Mutating a minibinder against acylphosphatase

The target is acylphosphatase from Clupeocephala.

Target sequence: MSGGGGLCSVDFEIFGHVQGRYSYTEREGLKLGLVGWVKNTNKGTVVGQVQGPEDQVREMKVWLSKEGSPSSRITRAVFTNEHDIPRLEISGFGTRF

Starting binder sequence: SDDELSIPEAERMAAEVAKKIPPERLKKAERRFKVLKAAKTAAEQSKANKELFKVLGKDGEDGLKLLRLFQVIAIKRQAQ

Predicted complex (target, then binder):
């Protein structure tokens, strides 16, 4: 049903050969109409947060877990702090440092 | 980050990036941006963002930068 489906927020961390993946993650988030942020960590993982309609966040979680960029290989994705939100808390989707 | 931009600053940056977008595509993107600004529900916002991506996602990094700036502007105006 179109219309005001629930919004949710989830944090993620992606492990594996993920250098360069943050730009593909940003692009996929924008493609799905989500907001959020992504960054590389010192330990070589990619972390971030996505927010948006539950169906689209679920699709993003699948993408983060299985689909890789041409130059990355994911061994594990961890999702935390998943919860409903009454409104989006982030403007846009961007890289943080 | 883009999250820290004021609305006038984001609008100024968007105008600069827009110069790099083909005019016909920019016209389509601006129509979708108006829809995004008017969106009142999460579903409307998500749909408008997807339509903007269909238009601007074809213009590489410049298109994505403009899309991000449009999102920043829309969300900040809706928060006022």
């Amino acid at each position: 049903m179109s219309g005001g489906g629930g919004l949710c927020s989830v944090d993620f961390e992606i492990f594996g050969h993920v250098q360069g993946r943050y730009s593909y993650t940003e692009r996929e988030g924008l493609k799905l109409g989500l907001v959020g942020w992504v960054k590389n960590t010192n330990k070589g993982t990619v972390v971030g947060q996505v927010q948006g309609p539950e169906d689209q966040v679920r699709e993003m979680k699948v993408w983060l877990s299985k689909e890789g960029s041409p130059s990355s290989r994911i061994t594990r994705a961890v999702f935390t702090n998943e919860h409903d939100i009454p409104r989006l808390e982030i403007s846009g989707f961007g890289t943080r440092f | 980050s883009d999250d820290e931009l004021s609305i006038p600053e984001a609008e100024r940056m968007a105008a600069e990036v827009a110069k790099k977008i083909p005019p016909e595509r920019l016209k389509k993107a601006e129509r979708r941006f108006k829809v995004l600004k008017a969106a009142k529900t999460a579903a409307e916002q998500s749909k408008a963002n997807k339509e903007l991506f269909k238009v601007l996602g074809k213009d590489g990094e410049d298109g994505l930068k403009l899309l991000r700036l449009f999102q920043v502007i829309a969300i900040k105006r809706q928060a006022q």

All structures and effects on binding described here are a prediction model's estimates, presumably reasonable but never measured.

Q: What does K65E, a charge reversal in binder helix 4, do to the starting design?

A: Predicted binding is essentially unchanged. The binder cannot be placed reliably on the target with either lysine or glutamate, so there are no contacts to compare. The starting design remains the running best.

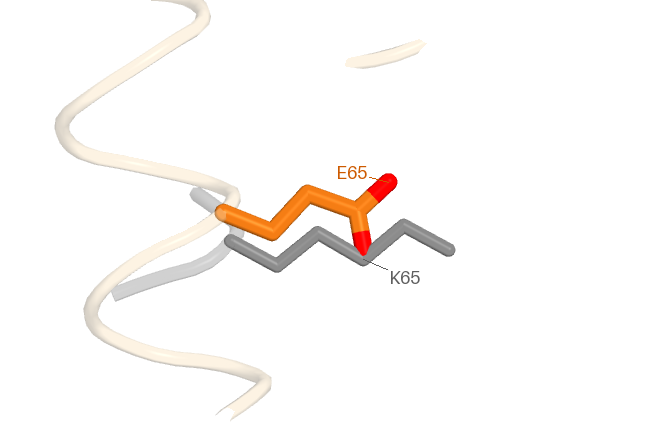
K65E, with the old side chain gray and the new one orange; target residues, blue in other close-ups, are too distant to be drawn. Each close-up shows one of several predicted models, with close polar atoms joined by dashes; the text goes by what most predictions agree on, which may be fewer bonds.

Q: How does L67P, also in helix 4, fare?

A: The mutation is computed to be unfavorable and is dropped. Neither version docks convincingly, so contacts offer no explanation, though proline tends to disrupt helices.

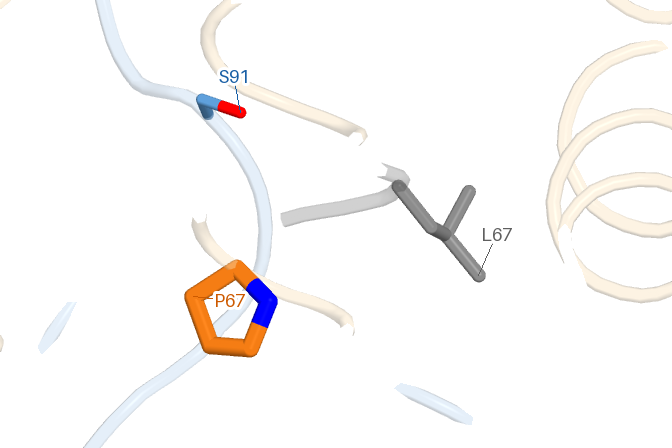
L67P near target Ser91, with the old binder laid onto the new pose.

Q: What happens when S46A removes a hydroxyl from helix 3?

A: Predicted binding is greatly improved, and this becomes the running best. The binder now takes a defined position, with its Ala46 resting against target Gln56. A methyl group may suit a snug site where a hydroxyl would shed water without finding a good partner.

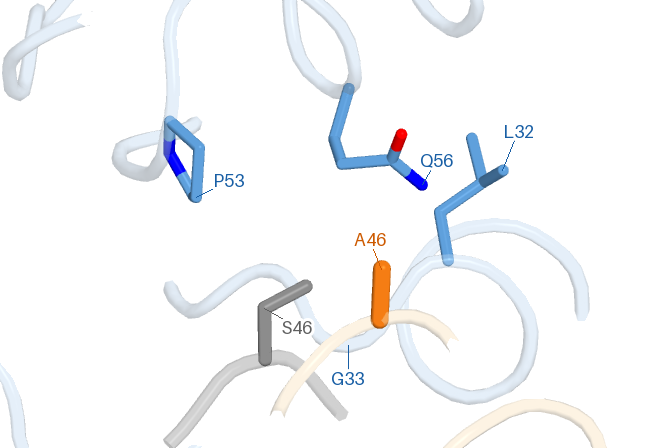
S46A among target Leu32, Gly33, Pro53 and Gln56.

Q: What comes of adding an acidic side chain to helix 3 with G57D?

A: Predicted binding is improved, and G57D joins S46A in the running best. Binder Gly57 only grazes target Arg27, whereas Asp57 forms a salt bridge with it. Binder Lys50 also pairs with target Glu59, although binder Arg68 loses its bridge to target Glu26, and binder Asp3 and Lys76 leave target Ser91. Having a side chain that reaches the arginine probably helps, as may replacing a flexible glycine in a helix.

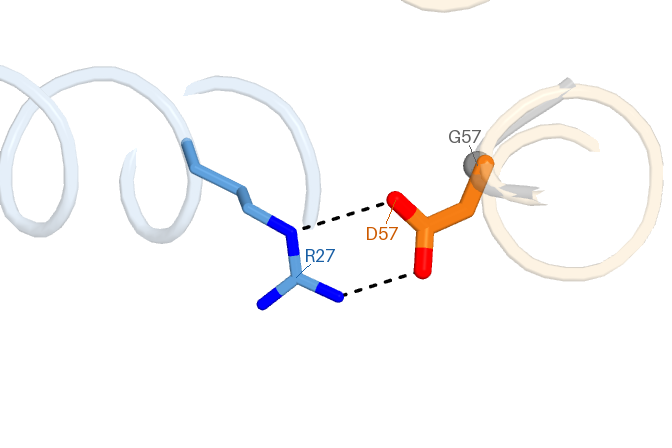
G57D beside target Arg27.

Q: How does the longer, polar side chain of A46Q do in helix 3?

A: It is computed to be strongly unfavorable. Binder Gln46 still meets target Gln56, and adds contact with target Gly33 and a hydrogen bond to the backbone of target Leu32. But the binder shifts: its Ala42 leaves target Pro53, its Lys50 loses target Glu59, and its Arg68 trades target Leu30 for Phe93. Glutamine seems too large for the site, so alanine stays.

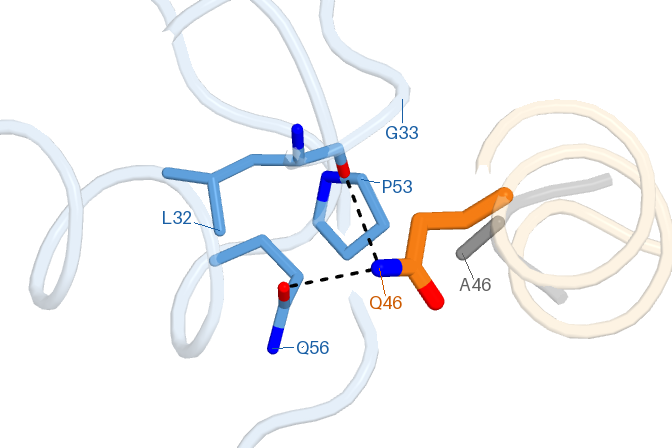
A46Q with target Leu32, Gly33, Pro53 and Gln56, the old binder laid onto the new pose.

Q: What if Q71T shortens a polar side chain in helix 4?

A: Predicted binding is sharply reduced. Binder Gln71 hydrogen-bonds to the backbone of target Leu30, while Thr71, presumably too short, makes no lasting contact. A regained salt bridge between binder Arg68 and target Glu26 does not compensate, and glutamine is kept.

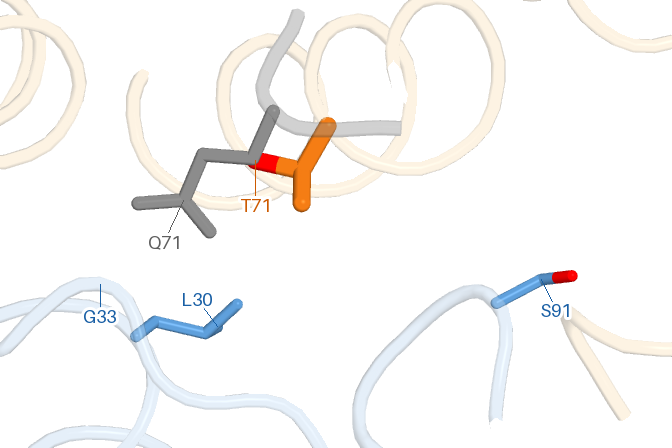
Q71T with target Leu30, Gly33 and Ser91.

Q: What follows when I75N swaps a hydrophobic side chain for an amide in helix 4?

A: The mutation is computed to be favorable and enters the running best alongside S46A and G57D. Binder Ile75 lies against target Leu88, whereas Asn75 hydrogen-bonds to the backbone of target Ser91, which binder Lys76 also touches again. An amide plausibly suits this target loop because loop backbones often have polar groups free for pairing.

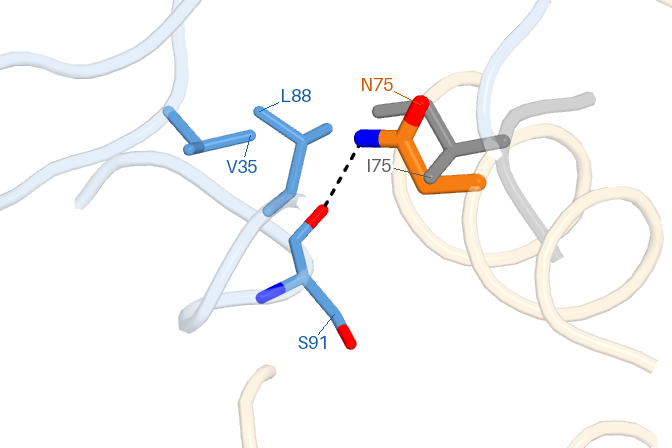
I75N with target Val35, Leu88 and Ser91.

Q: What is the effect of T41S, in a binder loop?

A: Predicted binding is about the same, and the running best stands. Neither side chain holds a steady contact with the target, so the missing methyl group appears to matter little.

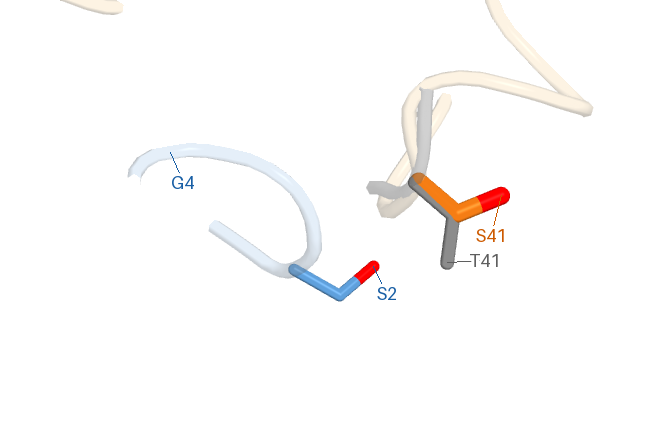
T41S near target Ser2 and Gly4.

Q: How does the design respond to a positive charge in helix 4, from L64K?

A: Predicted binding is greatly reduced, so leucine stays. Binder Leu64 leans on target Arg27, while Lys64 forms a salt bridge with target Glu26 and the binder moves. Its Leu67 and Arg68 both lose target Leu30, and its Ala46 slides from target Gln56 to Pro53. Binder Asp3 and Ala42 pick up target Ser91 and Leu7, respectively, but the new contacts apparently cannot repay the lost packing.

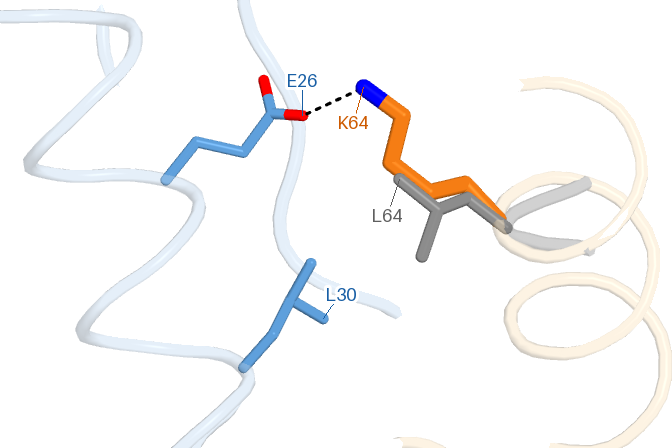
L64K with target Glu26 and Leu30, the old binder laid onto the new pose.

Q: What about T41I, which makes that binder loop position hydrophobic?

A: It is computed to be unfavorable and is discarded. Like threonine, isoleucine finds no stable partner on the target. Binder Asp3 gains contact with target Ser91, and binder Asn49 gains hydrogen bonds to the backbone of target Leu30 and Lys31, so the contacts do not explain the decline.

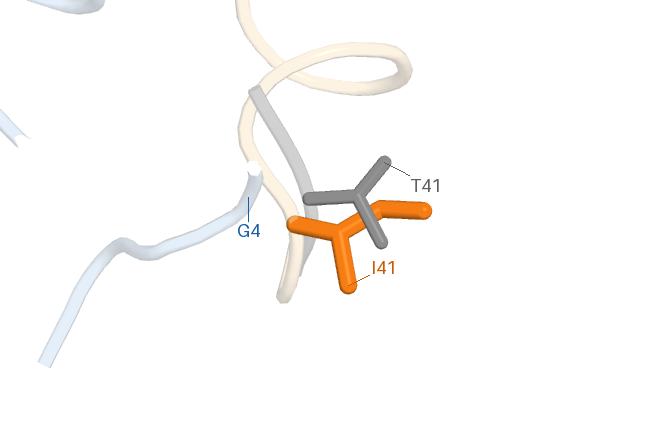
T41I near target Gly4.

Q: What does N75L, exchanging the helix 4 amide for leucine, bring?

A: Predicted binding is reduced by a wide margin, and asparagine is retained. The hydrogen bond to the backbone of target Ser91 disappears, and the binder's placement becomes uncertain. Isoleucine allows docking without that bond, so leucine's particular shape may also be at fault.

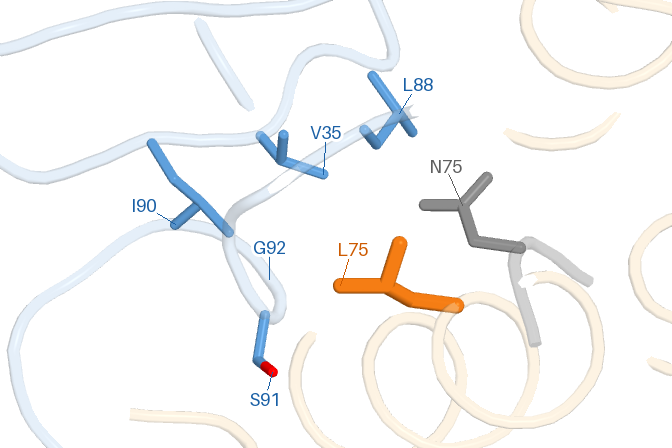
N75L with target Val35, Leu88, Ile90, Ser91 and Gly92.

Q: How does M13K, in helix 1, turn out?

A: It leaves predicted binding practically unchanged and is not adopted. Neither methionine nor lysine engages the target from this position.

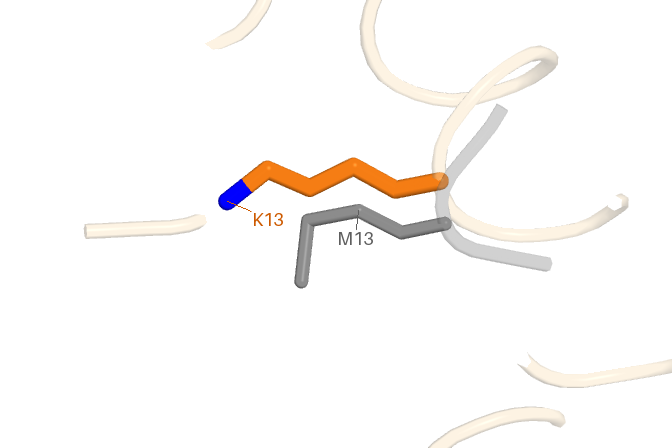
M13K, with no target residue near enough to be drawn.

Q: What happens when D57I replaces an acid in helix 3 with a hydrocarbon side chain?

A: Predicted binding is roughly unchanged, and aspartate stays. Binder Ile57 gives up the salt bridge to target Arg27 but nestles against the same residue. Arginine has a hydrocarbon stem as well as a charged tip, which may explain why either partner serves.

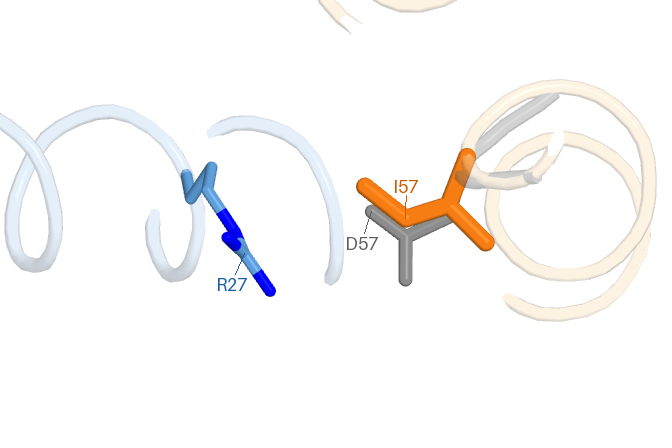
D57I beside target Arg27.

Q: What does D3W do in the loop at the binder's N-terminus?

A: Predicted binding is reduced, and the mutation is dropped. Binder Asp3 touches target Ile90 and hydrogen-bonds to the backbone of target Ser91. Tryptophan keeps only the first contact, suggesting that bulk is no substitute for the polar link.

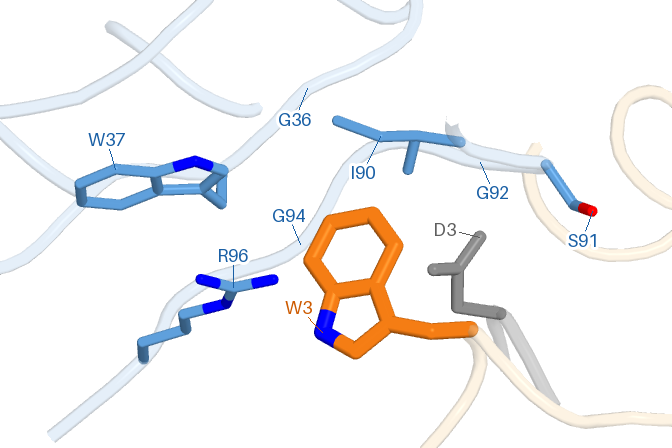
D3W with target residues including Trp37, Ile90, Ser91 and Arg96.

Q: What results from F53V, which trades a ring for a small branched side chain in helix 3?

A: The trade is computed to be highly unfavorable and is rejected. Binder Phe53 spans target Arg27 and Lys31, but valine reaches only the lysine. The binder shifts and its Asp57 loses target Arg27, while its Ala42, Ala46 and Asn49 find target Gly6, Pro53 and the Lys31 backbone, respectively. The broad ring probably steadies the helix by lying across both long side chains.

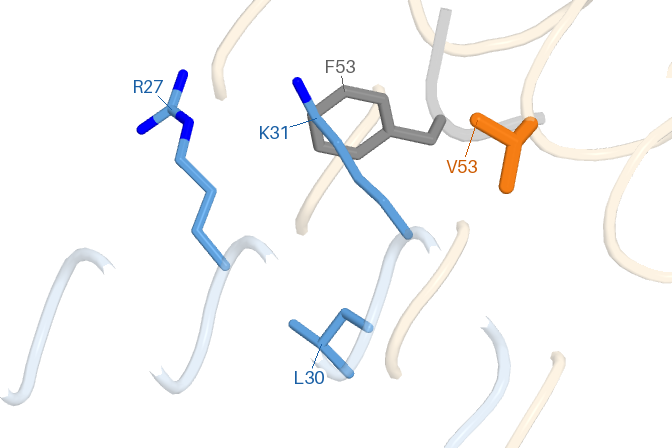
F53V with target Arg27, Leu30 and Lys31.

Q: With G57D and I75N in place, what does A46S do in helix 3?

A: Predicted binding is steeply reduced, so alanine remains. Binder Ala46 sits firmly against target Gln56, which serine merely brushes. This supports the idea that small size is not enough here, and that the side chain should also be nonpolar.

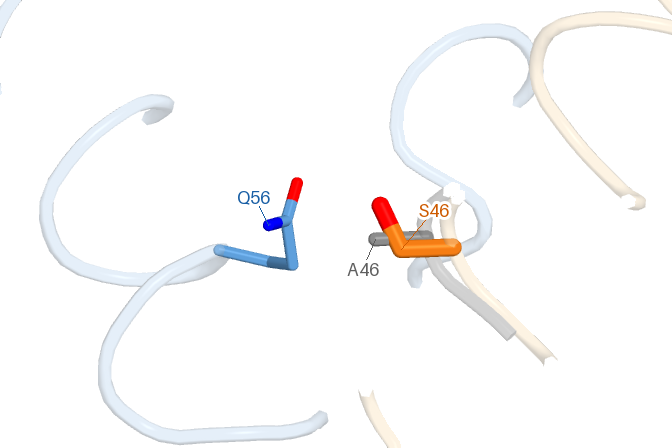
A46S beside target Gln56.

Q: What if N49G removes a side chain from helix 3?

A: The removal is computed to be unfavorable and is not kept. Binder Asn49 covers target Gly33, whereas glycine only skims target Leu30. Binder Gln71 and Lys76 lose their hydrogen bonds to the target, and binder Ala46 moves from target Gln56 to Pro53, although binder Asp3 and Ala42 gain contacts. Asparagine may fill the space over the target's glycine, and a glycine in the binder may loosen the helix.

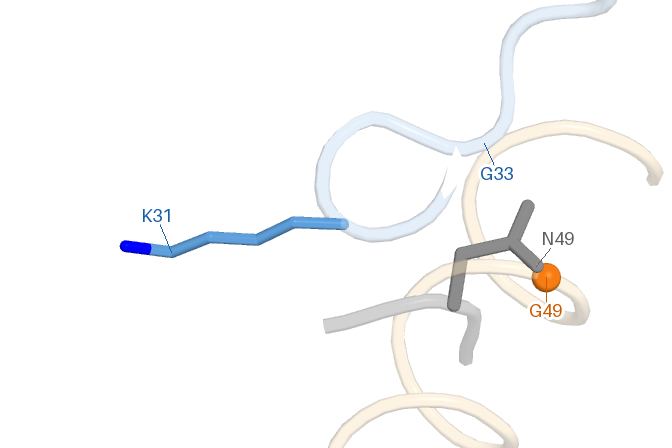
N49G with target Lys31 and Gly33.

Q: How does A79F, adding a ring near the end of helix 4, perform?

A: Predicted binding is much reduced, and the running best is kept. Binder Ala79 has no persistent contact, while Phe79 reaches target Leu7 and Leu88. Binder Asn49 gains hydrogen bonds to the backbone of target Leu30 and Lys31, but binder Asp3 loses its bond to the backbone of target Ser91. That loss may contribute, yet the contacts hardly account for so large a drop.

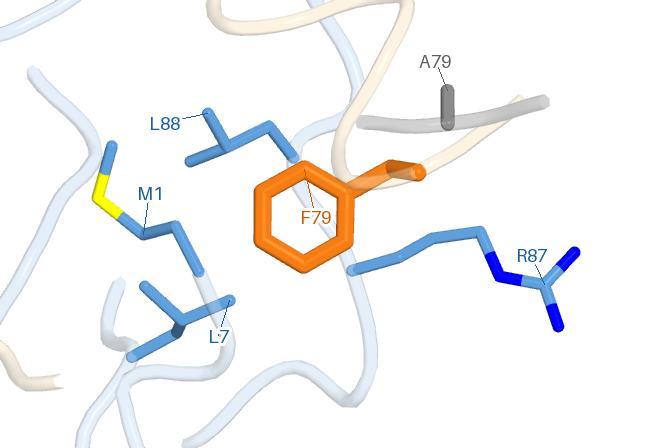
A79F with target Met1, Leu7, Arg87 and Leu88.

Q: What does A46Q do in helix 3 of a design that now carries I75N?

A: It is again computed to be strongly unfavorable and is set aside. Binder Gln46 keeps alanine's contact with target Gln56 and adds hydrogen bonds to it and to the backbone of target Leu32. However, the binder is displaced and its Asp3 loses target Ile90, which again suggests crowding.

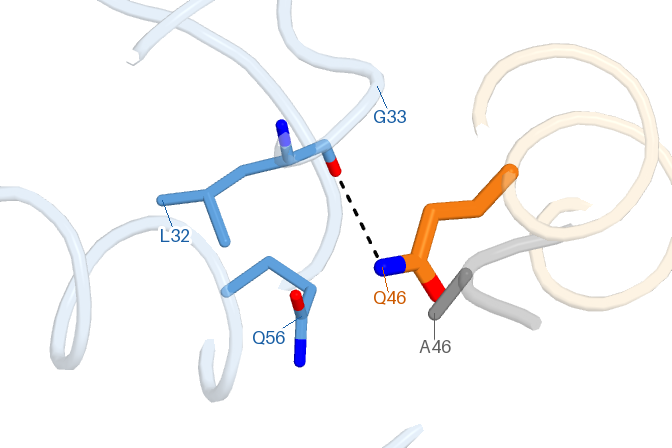
A46Q with target Leu32, Gly33 and Gln56.

The best design overall is S46A+G57D+I75N, with a confidently modelled interface and predicted binding greatly improved over the start.

Final binder sequence: SDDELSIPEAERMAAEVAKKIPPERLKKAERRFKVLKAAKTAAEQAKANKELFKVLDKDGEDGLKLLRLFQVIANKRQAQ

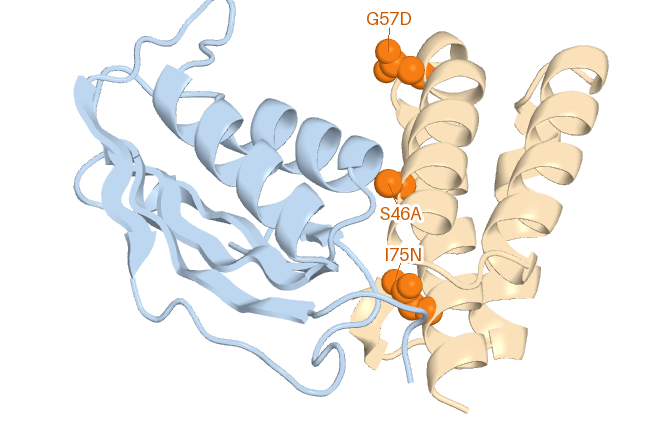
The whole final complex, with the target pale blue, the binder pale orange and the side chains that differ from the start as orange spheres.

The predictions favor a binder whose helices 3 and 4 carry most of the interface. Against the target helix bearing Glu26, Arg27, Leu30 and Lys31, they favor a broad ring at binder position 53, a hydrophobic side chain at 64, and a polar one at 71 long enough to reach the backbone. Binder position 57 does best with a side chain that meets target Arg27, by either charge or packing. Binder Leu67 and Arg68 complete this patch.

Near target Gln56, the predictions favor a small, nonpolar alanine at binder position 46, with binder Asn49 over target Gly33 and binder Lys50 paired with target Glu59. At the target's Ser91 loop, they favor compact polar side chains that hydrogen-bond to the backbone, as binder Asp3 and Asn75 do. They disfavor serine or glutamine at binder position 46, lysine at 64, leucine at 75, large rings at 3 or 79, proline at 67, and trimming 49, 53 or 71. An added hydrogen bond or salt bridge is not predicted to pay off here when it comes with a shift of the whole binder.